The target is an archease domain-containing protein from a Nitrososphaerota archaeon.

Target sequence: MELPYRYIDDISVADAAIEVNSDTLEGIFIDSGKALTNTMVDDLKSIRTDIEYSFKVESREIDLLLYEFLEKLVIEKDANQMLFSEFEVKINQTENNSIISVIAHGEHIDYNRHELCADVKAVTLHKFNLTKEKENWKAEMILDI

Starting minibinder: RRRDREDRWGDYSEEFRRDHRRYRDAAEEIYRLEARGGDLDGEERARLRRLFEEAKELRIRIVRKYEPDRAPRYERFIRERFR

The predicted pose of the binder on its target:
């Protein structure tokens, strides 16, 4: 099976455009988090899952919930030099709100073991999109690198 | 097709990246101050409040400038996050 995400070619050296597909909403979050990390590390499997980081995010709109989830990961990378390769998520939706509870698994950046690629400086709201067609979810995003 | 997807994603300007980086700098400092919790002194608390307002204002300006069609929805989101 191919990866649930792909990078759009012909993008400038200063950005990375990503398309993520999943048949579940939880999968979109998990696979988007993996795609974000895989932008920064050549081999996602080189990241050990030694450290757990738990957090919650909430939003009235599900696409902005995904945005906040990803932005939290970038903030952790910048503030504590953490990279996360595995995610456990639970999404609870009400009529007026959505909350995601996350357990992220990873480690501090290891410059000897991690083959680092692009540094993700930001997740942008520019052309950020989350849509569902029938039973398939698709997320599209641009990362500032 | 592939060409259409490239045009849809389009290049975004160095100006956007610069504007967005200013927001990111403020957000990172907010995170560091909040991680200290109750250890903040009065000046640090005042700084945190100023950073909150700065981050809010920067995000709103960014969405108005670069995503005008989505700006009302994004501004509402930003204002709710920074109340």
């Amino acid at each position: 099976m191919e990866l649930p995400y792909r990078y759009i070619d012909d993008i400038s050296v200063a950005d990375a455009a990503i398309e993520v597909n999943s048949d579940t909403l939880e999968g979109i979050f998990i696979d988007s988090g993996k795609a974000l990390t895989n932008t920064m590390v050549d081999d996602l499997k080189s990241i050990r899952t030694d450290i757990e980081y738990s957090f919650k995010v909430e939003s009235r709109e599900i696409d902005l919930l995904l945005y906040e989830f990803l932005e939290k990961l970038v903030i952790e990378k910048d503030a504590n030099q953490m990279l996360f390769s595995e995610f456990e998520v639970k999404i609870n939706q009400t009529e007026n709100n959505s909350i995601i509870s996350v357990i992220a698994h990873g480690e501090h950046i290891d410059y000897n073991r991690h083959e680092l690629c692009a540094d993700v400086k930001a997740v942008t709201l520019h052309k950020f999109n989350l849509t569902k067609e029938k039973e398939n979810w698709k997320a599209e995003m641009i990362l500032d690198i | 097709r592939r060409r259409d997807r490239e045009d849809r994603w389009g290049d975004y300007s160095e100006e956007f990246r610069r504007d967005h980086r200013r927001y990111r700098d403020a957000a990172e400092e907010i995170y560091r101050l909040e991680a200290r919790g109750g250890d903040l002194d009065g000046e640090e608390r005042a700084r945190l409040r100023r950073l909150f307002e700065e981050a809010k204002e920067l995000r709103i300006r960014i969405v108005r400038k670069y995503e005008p069609d989505r700006a009302p929805r994004y501004e509402r989101f930003i204002r709710e996050r920074f109340r």

Every structure and binding outcome here comes from prediction, and none has been measured.

The first mutant carries W9M, in the binder's first helix. Once this change is introduced, the predicted interaction with the target weakens. A broad aromatic ring gives way to a flexible side chain, but neither the mutant nor its parent, the starting design, can be placed reliably on the target, so no contact explains the drop.

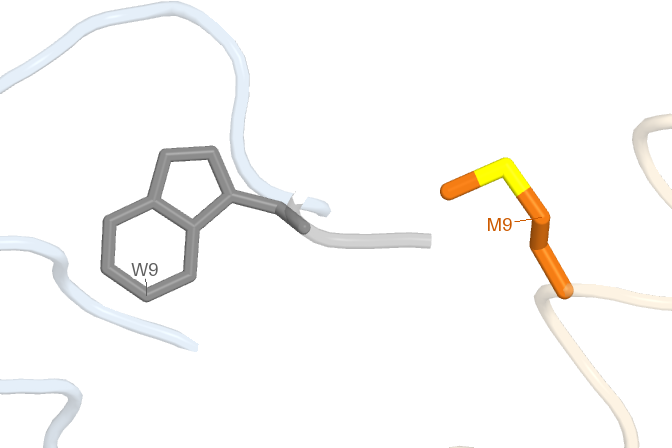
W9M, with no target residue near enough to draw; close-ups show the old side chain in gray, the new in orange and any target residues in blue. These views use one predicted model apiece and draw its polar contacts as dashes; the description keeps to bonds found in a majority of the models.

Next is the binder carrying Y23F, in helix 2, which is predicted to underperform the parent. The change keeps the ring and removes only its hydroxyl. With the binding pose uncertain before and after, there is no telling what that hydroxyl contributes.

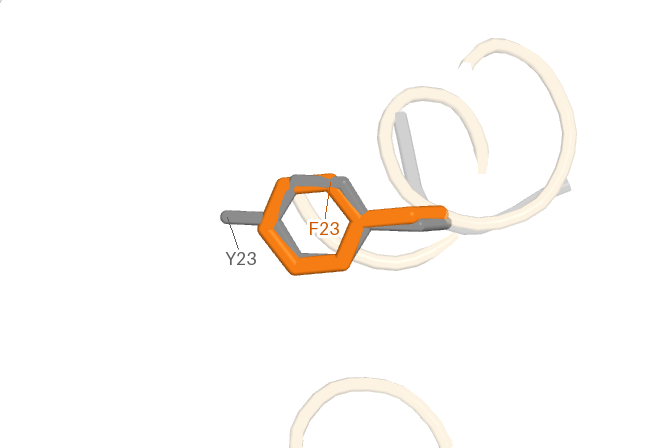
Y23F, with no target residue close enough to be drawn.

Following R5A and R8K in helix 1, together with Y23F, the target is expected to be bound less well than by the parent. One arginine is cut back to a methyl group and another becomes a lysine of the same charge. No dependable pose emerges, and the effects of the changes cannot be separated.

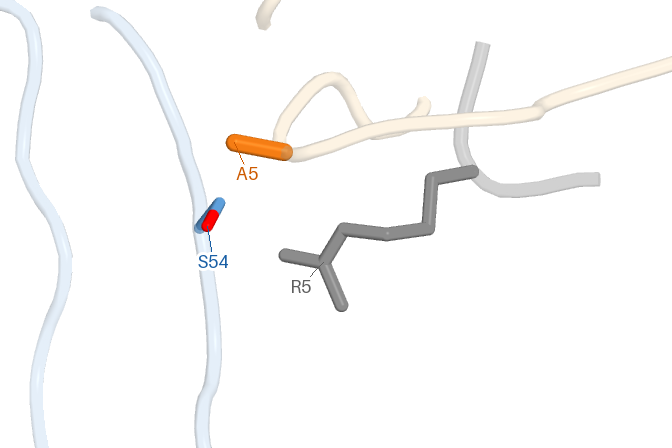
R5A, shown with target Ser54.

Per the model, binding moves downward after E67L, in a loop, is combined with R73Y and E80G in helix 4. All three remove a charge, and glycine tends to loosen a helix, but without a trustworthy pose the cause remains open.

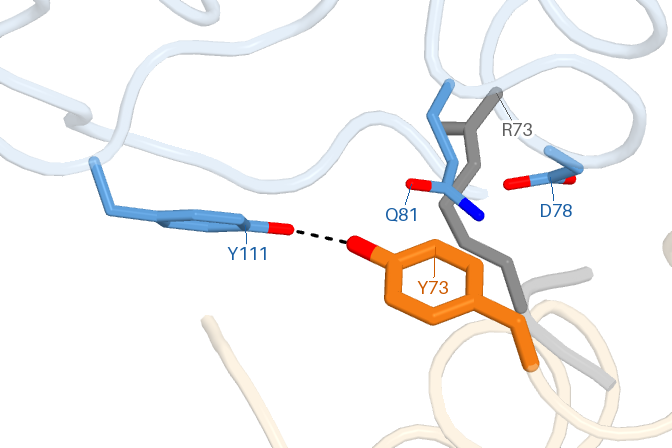
R73Y, shown with target Asp78, Gln81 and Tyr111.

Introducing E80A alone is predicted to lower binding. Alanine generally suits a helix, yet it does not help here in place of the helix 4 glutamate. Again there are no reliable contacts to interpret, and the starting design remains the parent.

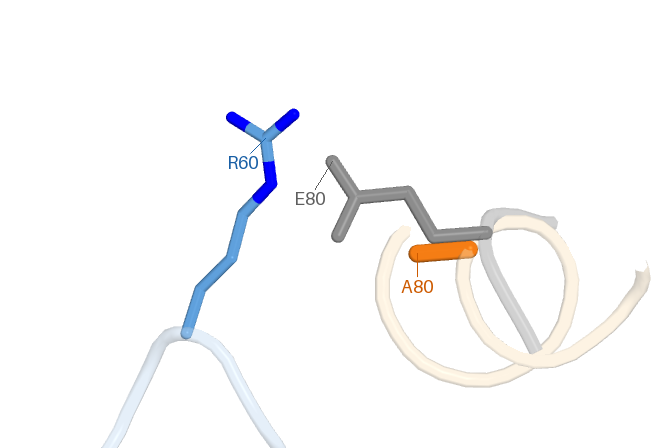
E80A, shown with target Arg60.

Once R8F is introduced in helix 1, the modelled interaction strengthens greatly. Where the parent has no settled position, this mutant docks with its Phe8 against target Ile8, Ala17, Lys127, Glu140 and Ile142, and the Phe8 backbone forms a hydrogen bond to Lys127. The two isoleucines and the alanine offer a nonpolar patch, which probably suits a phenyl ring much better than a charged arginine or the lysine tried earlier. R8F is carried forward, and this mutant becomes the parent.

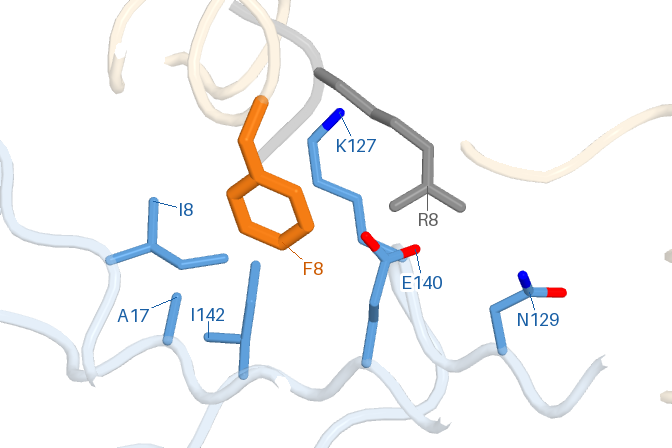
R8F among target Ile8, Ala17, Lys127, Asn129, Glu140 and Ile142.

The binder carrying F16L, in helix 2, falls far short of the new parent in predicted binding. Binder Phe16 rests against target His126, and with leucine in its place the whole pose becomes uncertain. Leucine is also hydrophobic, so the likely loss is the size and flat face that a ring presents to the histidine.

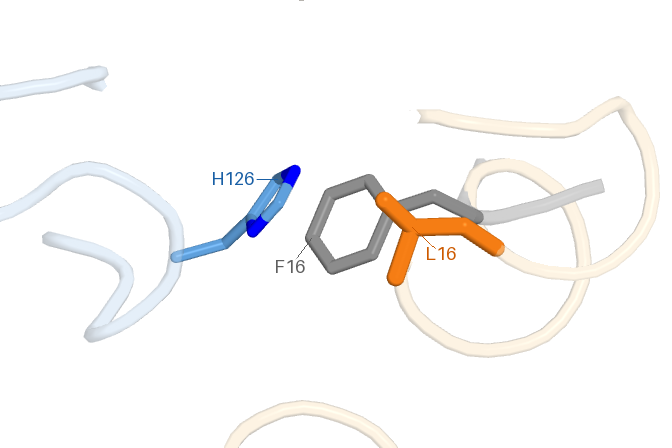
F16L beside target His126.

Following W9M, now made alongside Phe8, the target is expected to be bound far less well. In the parent, Trp9 donates a hydrogen bond to the backbone of target Ile8 and covers target Asp10, Val13, Ala16, Ala17 and Ile142. Methionine reaches only Ile142. Binder Arg5 gains a salt bridge to target Asp15 but loses its hydrogen bond to the Asp9 backbone, while binder Phe8 and Asp11 lose their polar links to target Lys127. The large indole appears to help seat this whole stretch of the binder.

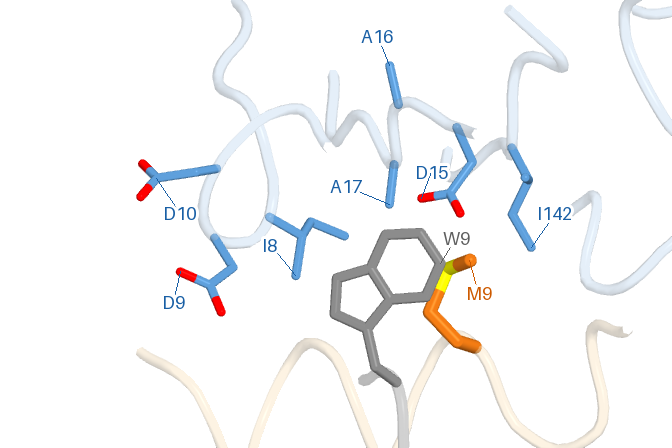
W9M with nearby target residues, including Ile8, Asp10, Ala16, Ala17 and Ile142.

In the model, binding drops sharply after Y12I in the first loop, Y66L in helix 3 and R73K in helix 4. Binder Tyr12 hydrogen-bonds to target Asp15 and touches Val13, His126, Lys127 and Ile142, whereas isoleucine retains only His126. Binder Leu66 still meets that histidine, as the tyrosine does. Binder Lys73 keeps the salt bridge to target Asp63, loses the one to Glu61 and adds contact with Leu64. The pose also shifts, and binder Phe8 parts from target Lys127. The thinner contact at position 12 may contribute, but no single change can be blamed.

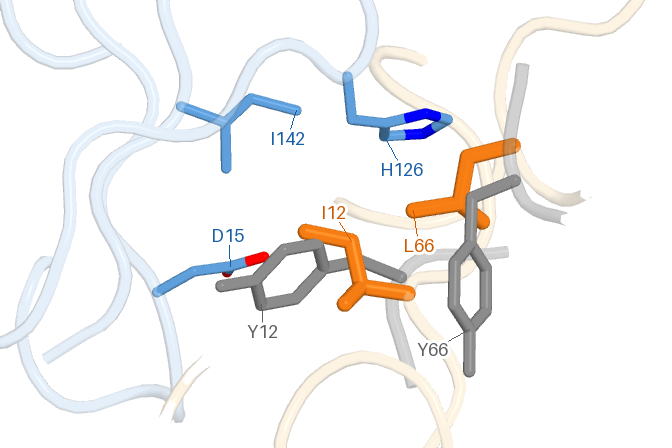
Y12I and Y66L, shown with target Asp15, His126 and Ile142.

Introducing D4T in helix 1 is predicted to lower binding steeply. Binder Asp4 has no persistent partner in the parent, and threonine only grazes target Asp9. The losses lie further along the helix, where binder Trp9 gives up its hydrogen bond to the target's Ile8 backbone and its contacts with Asp10 and Val13. Threonine is a relatively poor helix former, so it may act indirectly by altering how helix 1 sits.

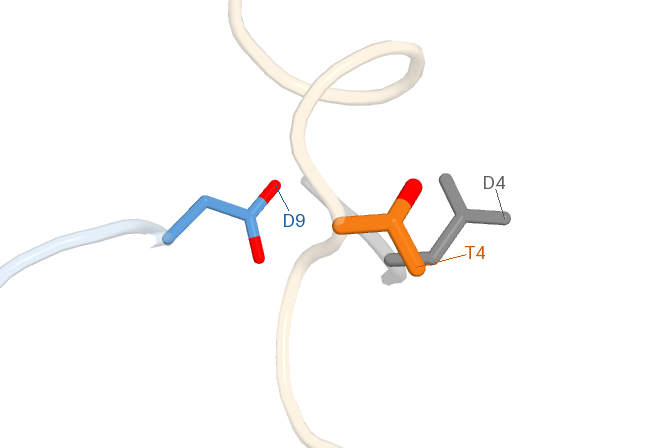
D4T near target Asp9.

Once F8L is introduced, the computed interaction becomes much weaker. Leucine makes no lasting contact with the patch around target Ile8, Ala17 and Ile142 that phenylalanine covers. Binder Trp9 picks up target Lys127 and binder Phe16 picks up target Thr124, but helix 1 loses its hydrogen bonds to the target backbone at Ile8 and Asp9. Being nonpolar is apparently not enough at position 8 without the ring's reach and shape.

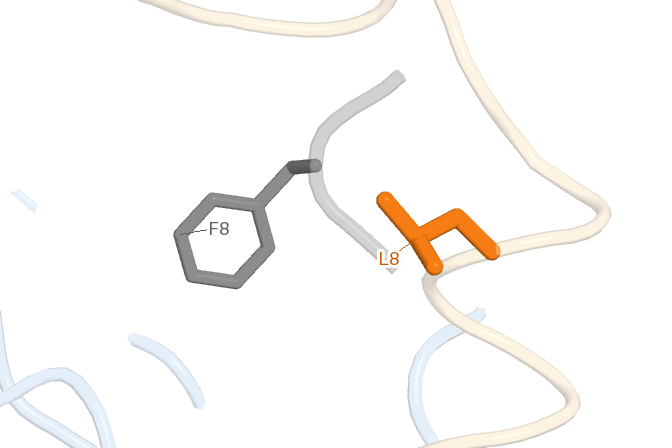
F8L, with no target residue within drawing distance.

A mutant combining R17L in helix 2 with F77I and R81F in helix 4 is predicted to underperform the parent by a wide margin. In the parent, Arg17 only brushes target Val13, Ala14 and Asp15. Binder Phe77 lies against target Leu64, Tyr67 and Glu68, and binder Arg81 forms a salt bridge with that glutamate and a hydrogen bond to the target's Glu58 backbone. The mutant has no reliable pose. The helix 4 changes put more contacts at risk, though this mutant does not isolate them.

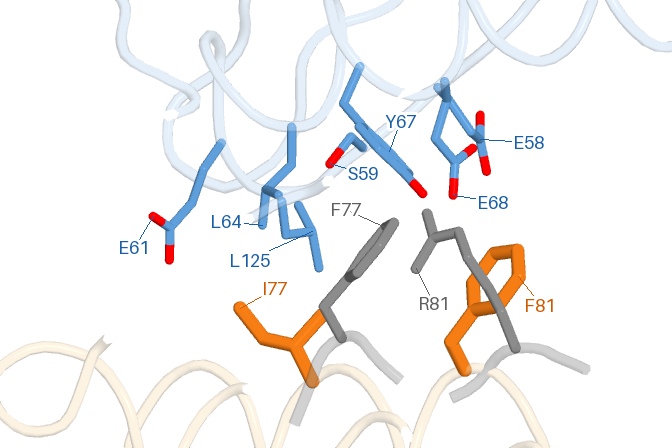
R81F and F77I with target residues including Glu58, Leu64, Tyr67, Glu68 and Leu125.

Following F8Y, the target is expected to be bound far more weakly than by the parent. Tyrosine adds just a hydroxyl to the ring that sits against target Ile8, Ala17 and Ile142, yet the binder can no longer be placed with confidence. The patch may lack room for that group, or a partner to make up for the water it must shed. Phe8 stays.

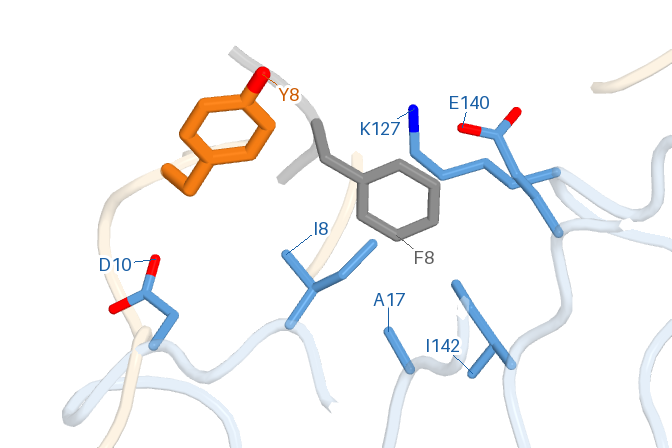
F8Y, shown with target Ile8, Asp10, Ala17, Lys127, Glu140 and Ile142.

Per the model, binding moves sharply upward after Y12H in the first loop, R59Q in helix 3 and Y74L in helix 4. Binder His12 holds none of the tyrosine's contacts steadily. Binder Gln59 preserves the arginine's hydrogen bond to target Tyr67 and adds contact with Leu125, while binder Leu74 stays on target Leu64 but lets go of Leu125.

Elsewhere, binder Phe16 reaches target Thr124, binder Tyr31 meets target Ile75, and binder Arg70 hydrogen-bonds to the target's Leu125 backbone. Helix 1 loses its hydrogen bonds to the target backbone at Ile8 and Asp9, so these bonds, also lost in some weaker mutants, seem dispensable in this setting. The smaller side chains may let the other helices settle more snugly, but the credit belongs to the set. All three changes pass into the new parent.

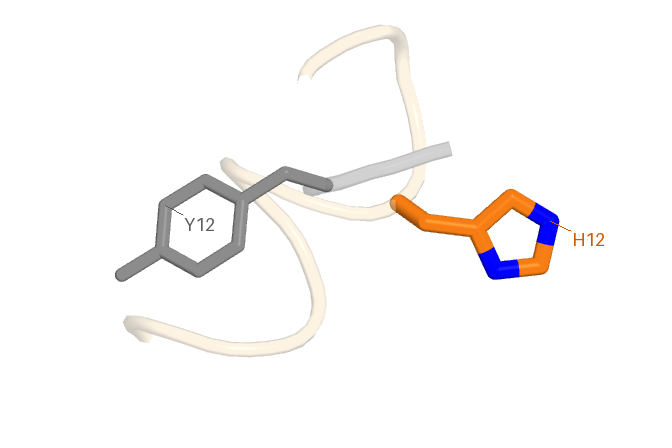
Y12H, with no target residue near enough to appear.

Introducing R24K in helix 2, with R70K and F77R in helix 4, is predicted to reduce binding greatly. In the parent, Arg24 lies along target Lys121 and pairs with Asp144, and binder Arg70 hydrogen-bonds to the target backbone at Leu125 and Phe128. Binder Phe77 covers target Leu64, Tyr67, Glu68 and Leu125. The mutant finds no dependable pose. Lysine lacks arginine's spread of hydrogen-bond donors, and Arg77 brings charge to a largely nonpolar surface, so either kind of change could be responsible.

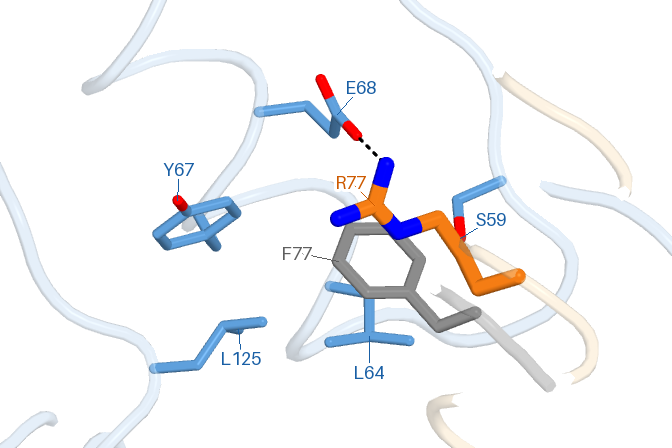
F77R, shown with target Ser59, Leu64, Tyr67, Glu68 and Leu125.

Once E80T is introduced in helix 4, the predicted strength of the interaction stays about the same. The salt bridge from binder Glu80 to target Arg60 disappears, threonine finds no steady partner, and binder Arg81 loses its bridge to target Glu68. These pairs seem to add little in this parent, perhaps because water competes well for their charges. The change is not kept.

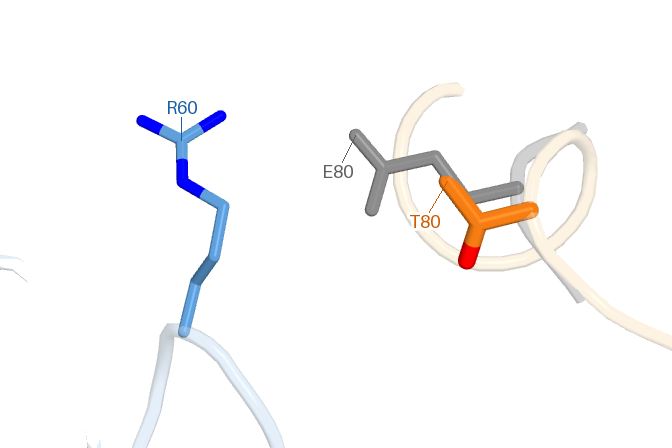
E80T, shown with target Arg60.

The binder carrying Y23V, in helix 2, trails far behind the parent in predicted binding. Binder Tyr23 makes only glancing contact with target Tyr67 and Glu71, and valine makes none that lasts. However, binder Gln59 also loses both its hydrogen bond to target Tyr67 and its contact with Leu125. The tyrosine may therefore support the binder's own structure, holding other residues in place, which would also fit the earlier drop with Y23F.

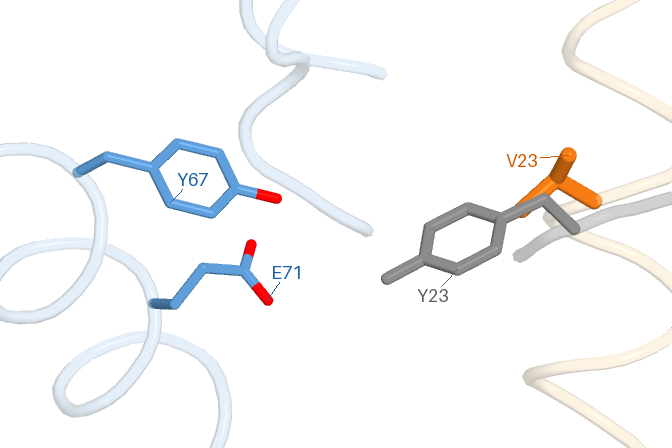
Y23V, shown with target Tyr67 and Glu71.

Following F77K on its own, the target is expected to be bound far less well. The ring that spans target Leu64, Tyr67, Glu68 and Leu125 is gone, and the pose becomes uncertain. Lysine could in principle pair with that glutamate, but nonpolar packing seems to matter more. This mutant isolates position 77, and it agrees with the results for the combinations containing isoleucine or arginine there.

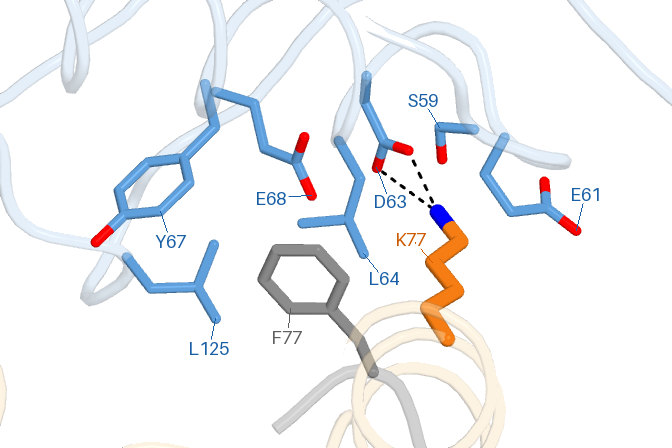
F77K with target residues including Leu64, Tyr67, Glu68 and Leu125.

According to the model, binding moves upward after E28R in helix 2. Binder Glu28 has no steady contact with the target, whereas arginine forms salt bridges with target Asp78 and Asp119 and lies against Lys121. It also comes close to the like charge of target Lys77, a cost that the two acidic partners plausibly outweigh. An unfavorable approach between binder Arg2 and target Arg6 disappears too, although that also happens with E80T and Y23V without any gain. E28R is kept.

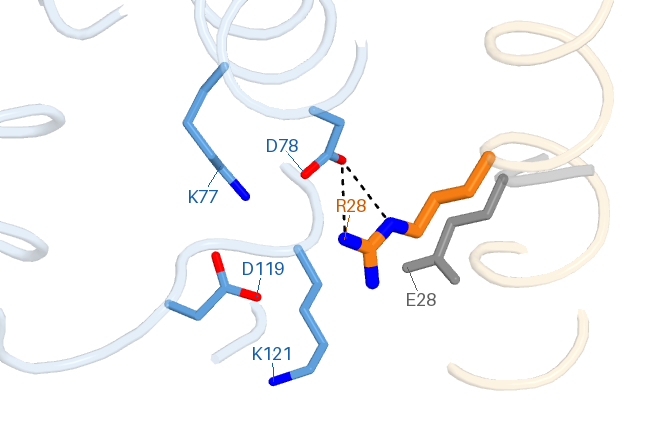
E28R among target Lys77, Asp78, Asp119 and Lys121.

The best design overall carries R8F, Y12H, E28R, R59Q and Y74L. It is predicted to bind far better than the starting design, and its interface is modelled with confidence.

Final sequence: RRRDREDFWGDHSEEFRRDHRRYRDAAREIYRLEARGGDLDGEERARLRRLFEEAKELQIRIVRKYEPDRAPRLERFIRERFR

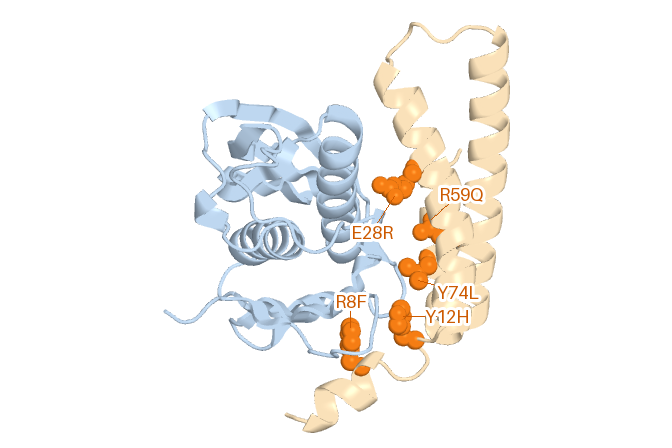
The whole final complex, with the target in pale blue, the binder in pale orange and the side chains that differ from the start as orange spheres.

The predictions favor a binder that sets aromatic rings on three parts of this target. Binder Phe8 and Trp9 cover the patch around target Ile8, Ala17 and Ile142. Binder Phe16 meets target Thr124 and His126, and binder Phe77 lies on target Leu64, Tyr67 and Leu125. The preferences are narrow: leucine or tyrosine at 8, methionine at 9, leucine at 16 and lysine at 77 each cause a large predicted loss.

Around these rings, the predictions favor polar side chains matched to target partners. Binder Arg28 pairs with target Asp78 and Asp119, binder Arg24 pairs with target Asp144, and binder Arg70 holds the target backbone at Leu125 and Phe128, though only the first is tested alone. Binder His12, Gln59 and Leu74 are favored as a group, and in the final complex His12 does engage the target, hydrogen-bonding to Asp15 and touching His126 and Ile142.

Binder position 80 tolerates threonine in an established interface, despite losing a salt bridge. By contrast, threonine at 4 and valine at 23 are best avoided, even though the residues they replace make little direct contact in their parents. Both changes disturb contacts made by other binder residues, so a side chain with few contacts of its own is not necessarily free to change.